# Nanobody substitutions at the surface of a Synechocystis DUF952 protein

The nanobody covered a patch of short helices and loops on the DUF952 domain-containing protein from Synechocystis, where aromatic side chains lay beside histidines and acidic residues. All structures and binding effects described here were predicted by computation, and none was measured.

Target sequence: MAIIFHIAEVPQWALAQQRGQYEADSLAEVGFIHGATASQLPKVAHTFYAGRDGLLLLEIDSERLTSQVRWEAPVHPQTIEDINHLNQEVFPHIYGAVNLGAVVSVRPLQWQQEGFNIR

Starting nanobody: DVQLVESGGGSVQAGGSLRLSCAASGKTSSTIVMGWFRQAPGKEREGVAAGTTTGVATYYADSVKGRFTVSLDNAENTVYLQMNSLKPEDTALYYCAASKNPEGLGLPEKAYRYWGQGTQVTVSS

In silico complex, binder last:
């Protein structure tokens, strides 16, 4: 029953429709696809994606995923936490491609003047 | 798929300033974090400063806080490191690095996949 969110680029999602599964660049980079809970999503979107267009919000039912989900500290584990307390906070990491049947919603993630319109 | 090229290194007297630039090219649209690292002779490479490409968040090593400032030019895919009040112990080869991981902002080099070849900074007494 756990819903997790992922911010995807439009071209990568379009490619996923052709392939039958979704892969983010992070899968090749660090071995997993980054996710966030509903409560984590606004800060992630603002900190890393502010002002960008061409983004989609994927809502993923983790119980339908065929890839393993691990709840782990961020990839930067030796970080001094001047901005946030990342060593104490865990994020959902999807270790493998996202099967499309796990994606229950796809919505535009649009930047408006001071923030994303997250619904 | 991302290439990084540093410039702006050189020699300067203690107390002086330098500004390093790092130009990114290639598939840069998905780059999320850029950072600066340095390696002094005989020492391991260490993180100096990092910032999100949005400019929302920055992070600095304690040894450079208040003296160094990282900034970003999104239109040119270029990150800068303004180095003020330079000390001889800042002498090092300075590298630019980038990551596409949208989690955390930190200085462990294993989090960065893309690296430049470095620019030398020498600070004399």
């Amino acid at each position: 029953m756990a819903i997790i969110f992922h911010i995807a680029e439009v071209p990568q999602w379009a490619l996923a429709q052709q392939r039958g599964q979704y892969e983010a660049d992070s899968l090749a980079e660090v071995g997993f696809i980054h996710g966030a809970t509903a409560s984590q999503l606004p800060k992630v979107a603002h900190t890393f994606y502010a002002g960008r267009d061409g983004l989609l919000l994927l809502e993923i039912d983790s119980e339908r995923l065929t890839s393993q989900v691990r709840w782990e500290a961020p990839v930067h584990p030796q970080t001094i936490e001047d901005i946030n307390h990342l060593n104490q906070e865990v994020f959902p990491h999807i270790y493998g491609a996202v099967n499309l049947g796990a994606v229950v919603s796809v919505r535009p993630l649009q930047w408006q003047q001071e923030g994303f319109n997250i619904r | 798929d991302v290439q990084l090229v540093e410039s702006g290194g050189g020699s300067v007297q203690a107390g002086g300033s330098l500004r390093l630039s790092c130009a990114a090219s290639g598939k840069t649209s998905s780059t999320i974090v850029m950072g600066w690292f340095r390696q002094a002779p005989g020492k391991e490479r260490e993180g100096v400063a990092a910032g999100t490409t949005t400019g929302v968040a920055t992070y600095y090593a304690d040894s450079v806080k208040g003296r160094f400032t990282v900034s970003l030019d999104n239109a040119e895919n270029t990150v800068y490191l303004q180095m003020n009040s330079l000390k001889p112990e800042d002498t090092a080869l300075y590298y630019c690095a980038a990551s596409k991981n949208p989690e955390g902002l930190g200085l462990p080099e294993k989090a960065y996949r893309y690296w430049g070849q470095g620019t030398q900074v020498t600070v004399s007494s």

Residues were numbered sequentially along each chain, without an antibody numbering scheme. Each trial modified the working design, the best up to that point, and was compared with it.

## CDR3 and the flanking CDR1 and CDR2 contacts

Trial 1 made S99→N in CDR3, where the serine grazed target E29. Predicted binding was essentially unchanged, and the substitution was not kept. The asparagine found no lasting contact, suggesting a peripheral position.

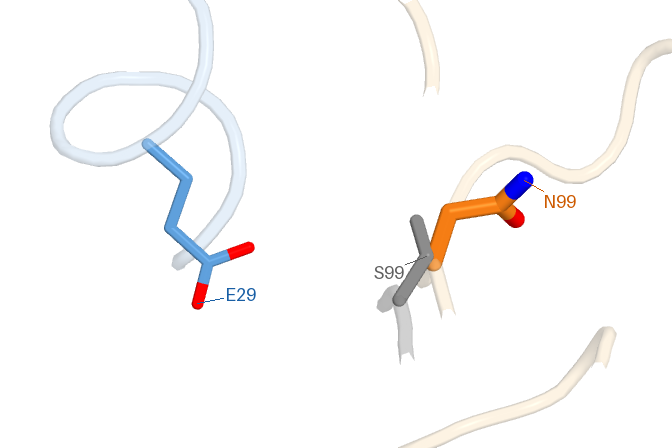
S99→N near target E29, with the old side chain gray, the new one orange and target residues blue. These views use one predicted model apiece and draw its polar contacts as dashes; some don't hold up in repeat predictions, and the text doesn't count them.

Trial 2 combined I32→L + Y59→P. In CDR1, I32 had rested against target F48 and Y49, while Y59 in CDR2 lay against target D82. The calculation strongly disfavored the pair, which was dropped. The binder could not be placed reliably. Proline may have distorted the backbone, or leucine fitted the aromatic rings poorly.

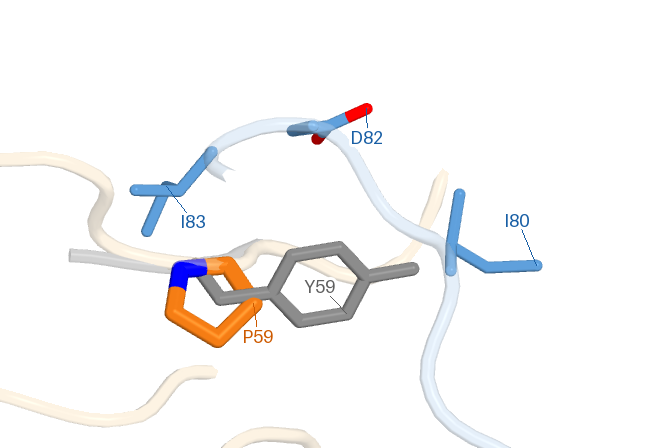
Y59→P overlaid on the earlier pose, with target I80, D82 and I83.

Trial 3 introduced G106→S at a CDR3 glycine lacking a stable target contact. The calculation was indifferent, and glycine stayed. In a shifted pose, the serine met target V75 and H76, and binder T52 and L105 gained contacts while P102 and E103 lost some. These changes may have cancelled out.

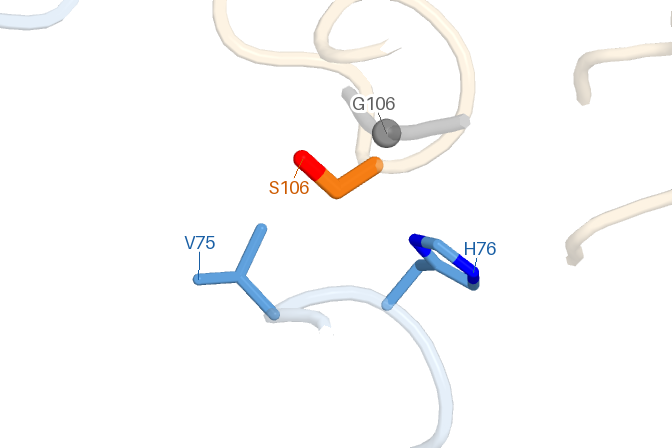
G106→S with target V75 and H76, the old binder overlaid on the new pose.

Trial 4 tested V33→P + Y59→F, replacing residues that touched target F48 and D82, respectively. The pair was predicted to diminish binding greatly and was discarded. No dependable pose emerged. Proline's backbone constraint or the loss of the tyrosine hydroxyl could have been responsible.

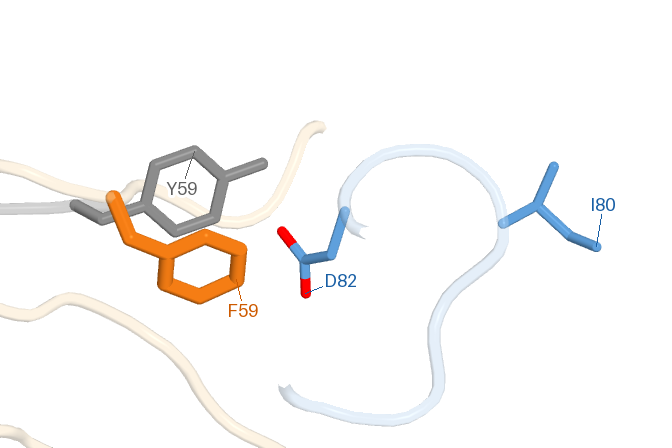
Y59→F beside target I80 and D82.

## CDR3 along the histidines and aromatic patch

Trial 5 paired L105→I + Y114→K. Binder L105 had no persistent partner, and Y114 only brushed target E29. Computed binding stayed about level, so neither was retained. The isoleucine skimmed target H76 and Q78, the lysine made no stable contact, and binder P108 settled against target P77. Such marginal contacts apparently mattered little.

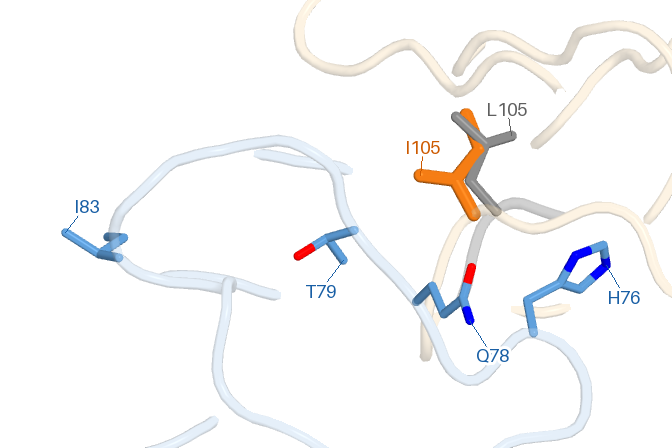
L105→I near target H76, Q78, T79 and I83.

Trial 6 made E103→K + G106→N. Binder E103 had hydrogen-bonded to target H34 and H93 and lain against P74 and F91, whereas G106 had no regular partner. This variant was strongly disfavored by the calculation and set aside. Its placement was uncertain. Lysine cannot accept hydrogen bonds as glutamate does, making the charge reversal a plausible cause, although the asparagine may have contributed.

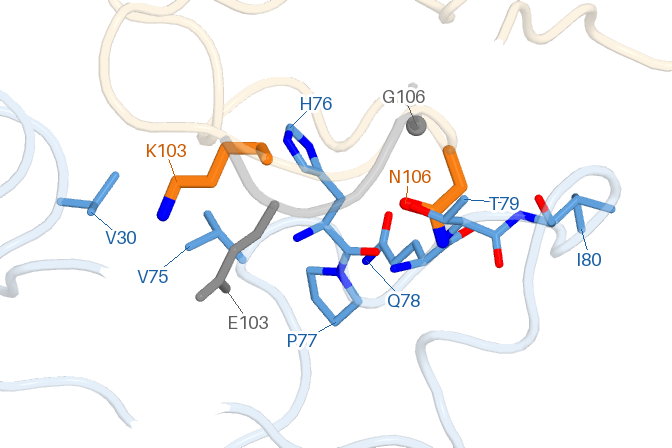
E103→K + G106→N overlaid on the earlier pose, with target V30 and V75 through I80.

In trial 7, P102→T + P108→A replaced one proline nestled against target H34, F48 and Y49 and another lightly touching H76, P77 and Q78. The substitutions were predicted to diminish binding and were not adopted. No clear binding arrangement was found, perhaps because removing the prolines loosened CDR3.

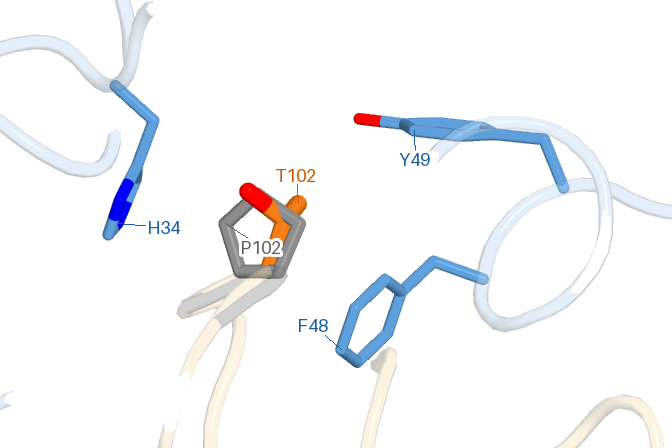
P102→T beside target H34, F48 and Y49.

Trial 8, L107→G, removed a CDR3 side chain with no sustained target contact. The calculation favored it, and the variant became the working design. The glycine only grazed target H76, but the pose shifted. Binder T52 gained a hydrogen bond to the target T47 backbone, binder T54 met T47, and binder N101 met target S26. Meanwhile, binder P102 lost target Y49, and binder E103 lost its P74 contact and H93 hydrogen bond. The benefit was probably indirect, with glycine letting the loop settle differently.

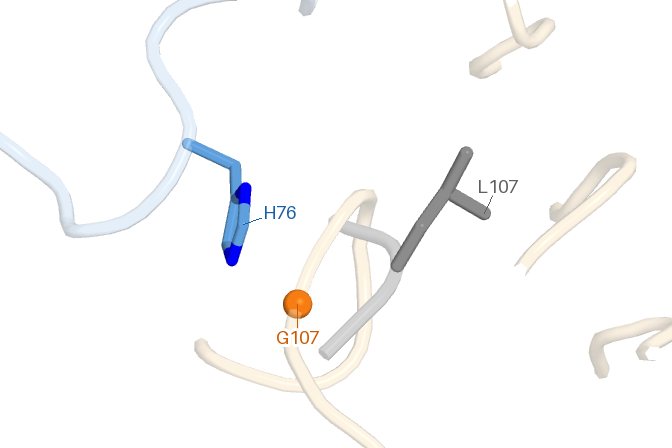
L107→G near target H76, the old binder overlaid on the new pose.

Trial 9 combined T31→I + P102→E. In CDR1, T31 had no consistent contact, while P102 still rested on target H34 and F48. Predicted to boost binding, both substitutions were carried forward. The isoleucine remained unengaged, whereas the glutamate preserved the proline's contacts and hydrogen-bonded to target Y49. Pairing a carboxylate with the tyrosine hydroxyl offered a likely explanation, though neither substitution was tested alone.

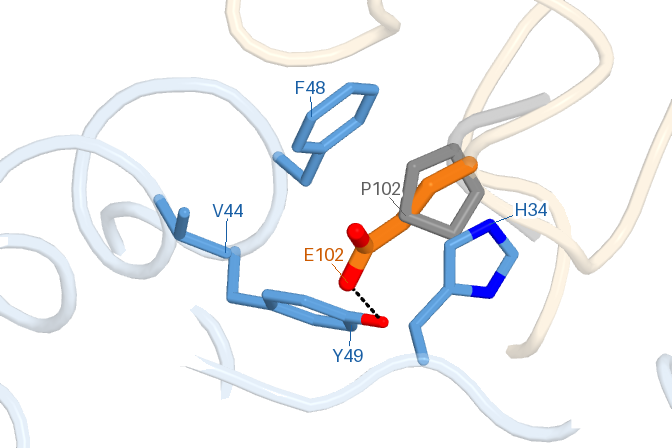
P102→E among target H34, V44, F48 and Y49.

## The T47–R52 stretch and the acidic helix

Trial 10 tested T54→S + K100→N. In CDR2, T54 had hydrogen-bonded to the target T47 backbone and touched T47 through A50. In CDR3, K100 formed a salt bridge with target D25. The pair was favored by the calculation and entered the working design. Serine kept the backbone bond and the A50 contact, and asparagine lay against D25 and hydrogen-bonded to it. Binder N101 also reached target H34, and binder R113 reached D25. The smaller side chains may have allowed a closer fit, but their contributions could not be separated.

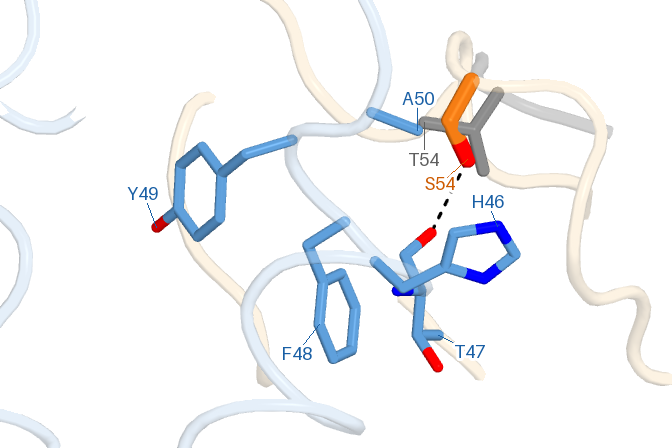
T54→S beside target H46 through A50.

Trial 11 introduced V33→R where the CDR1 valine leaned on target F48. Binding was predicted to diminish sharply, so valine stayed. Arginine still touched F48, and binder N100, N101 and E102 gained contacts. However, binder L105, K110 and R113 lost their packing against target F48, V30 and D25, respectively. A long, charged side chain probably suited this aromatic surface poorly and disturbed CDR3.

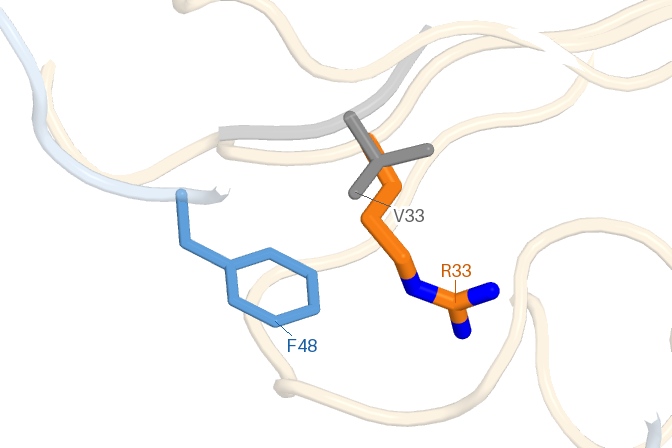
V33→R beside target F48.

Trial 12 made S54→W + G107→P. The serine had engaged the target T47 backbone and A50, and the glycine had skimmed target H76. The calculation heavily disfavored the combination, and it was rejected. The model gave no trustworthy pose. Tryptophan may have crowded the surface, or proline may have prevented the loop shape that glycine allowed.

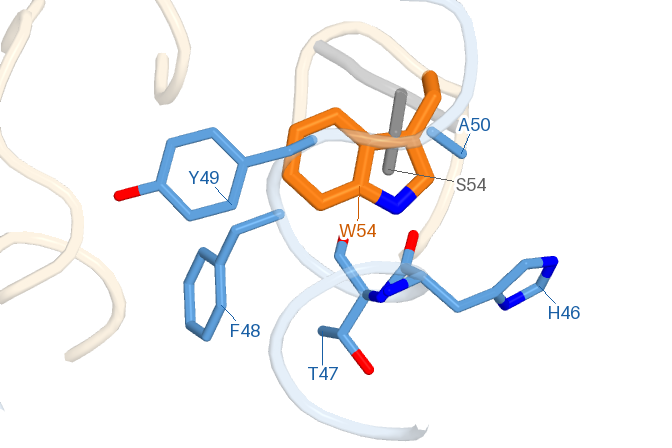
S54→W overlaid on the earlier pose, with target H46 through A50.

Trial 13 applied S29→G to a CDR1 residue whose backbone hydrogen-bonded to target R52. The predicted effect was neutral, leaving the working design as it was. Glycine made the same bond, which presumably needed no side chain.

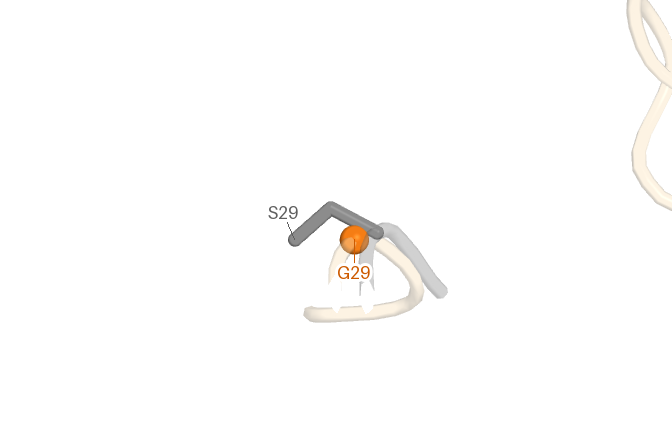
S29→G, with no target residue close enough to be drawn.

Trial 14 paired V56→L + R113→K. In CDR2, V56 had contacted target H46 and T47, while R113 in CDR3 formed salt bridges with target D25 and E29. The variant was disfavored by the calculation and not kept. Leucine retained the valine's partners, but lysine bridged only to D25. Binder S54 also lost target A50, and binder K110 lost target V30. Arginine's broad charged group may have spanned the acids better, or the larger leucine may have displaced its neighbors.

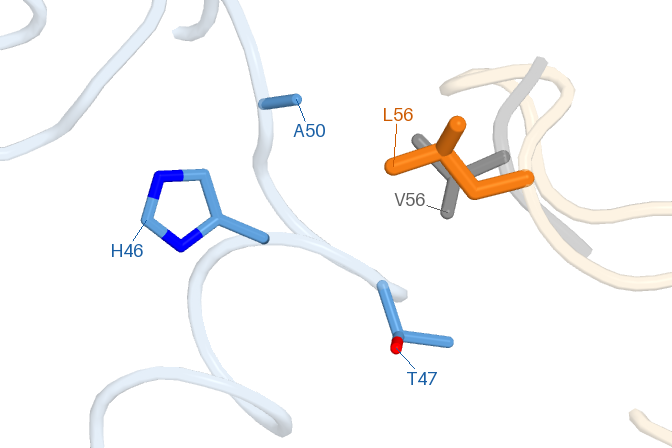
V56→L near target H46, T47 and A50.

Trial 15 tested N100→H + N101→G. Binder N100 had hydrogen-bonded to target D25, and N101 to target E29 while touching S26 and H34. These substitutions were predicted to diminish binding greatly, and both asparagines stayed. Histidine merely brushed D25 and E29, and glycine held no contact. Binder E103 came near the like-charged target E29, binder S30 lost its hydrogen bond to target E9, and binder R113 lost its packing against D25. Lost hydrogen bonds and charge repulsion probably acted together.

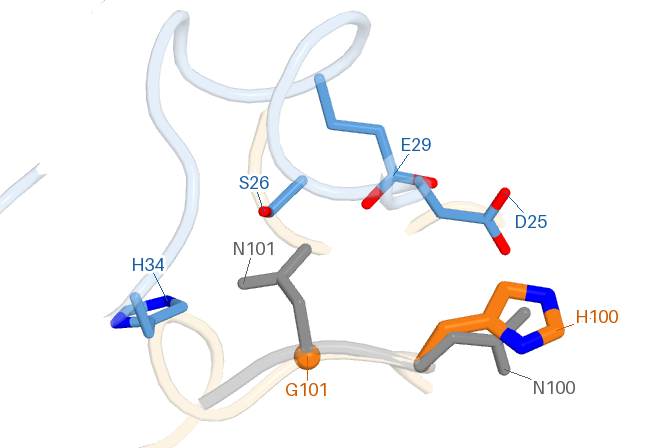
N100→H + N101→G with target D25, S26, E29 and H34.

## The complete interface

The best design was that of trial 10, carrying T31→I + T54→S + K100→N + P102→E + L107→G. The calculation strongly favored it over the starting nanobody, and its interface was predicted with confidence.

Final nanobody: DVQLVESGGGSVQAGGSLRLSCAASGKTSSIIVMGWFRQAPGKEREGVAAGTTSGVATYYADSVKGRFTVSLDNAENTVYLQMNSLKPEDTALYYCAASNNEEGLGGPEKAYRYWGQGTQVTVSS

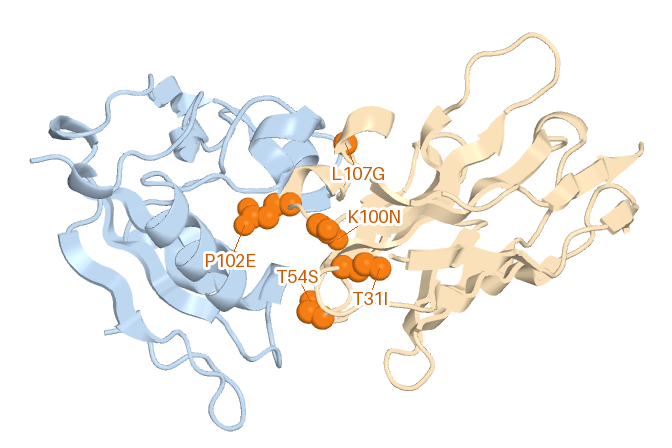
The final complex, with the target pale blue, the binder pale orange and side chains that differ from the start as orange spheres.

The predictions favored a binder that met target F48 and Y49 with compact hydrophobic residues, I32 and V33. In CDR2, the small hydroxyl-bearing T52 and S54 bonded to the target T47 backbone, with V56 alongside. In CDR3, the preferred arrangement offered N100, N101 and R113 to target D25 and E29, and the glutamates E102 and E103 to target Y49 and H34. Glycine at binder position 107 was the only gain isolated by a single substitution, while the changes at 29 and 99 made little difference.

The clearest thing to avoid in the binder was arginine at 33. Evidence from paired substitutions also argued, less directly, against proline at 33, 59 or 107, bulk at 54, charge reversal at 103, and giving up the asparagines or the arginine that faced the target's acidic helix.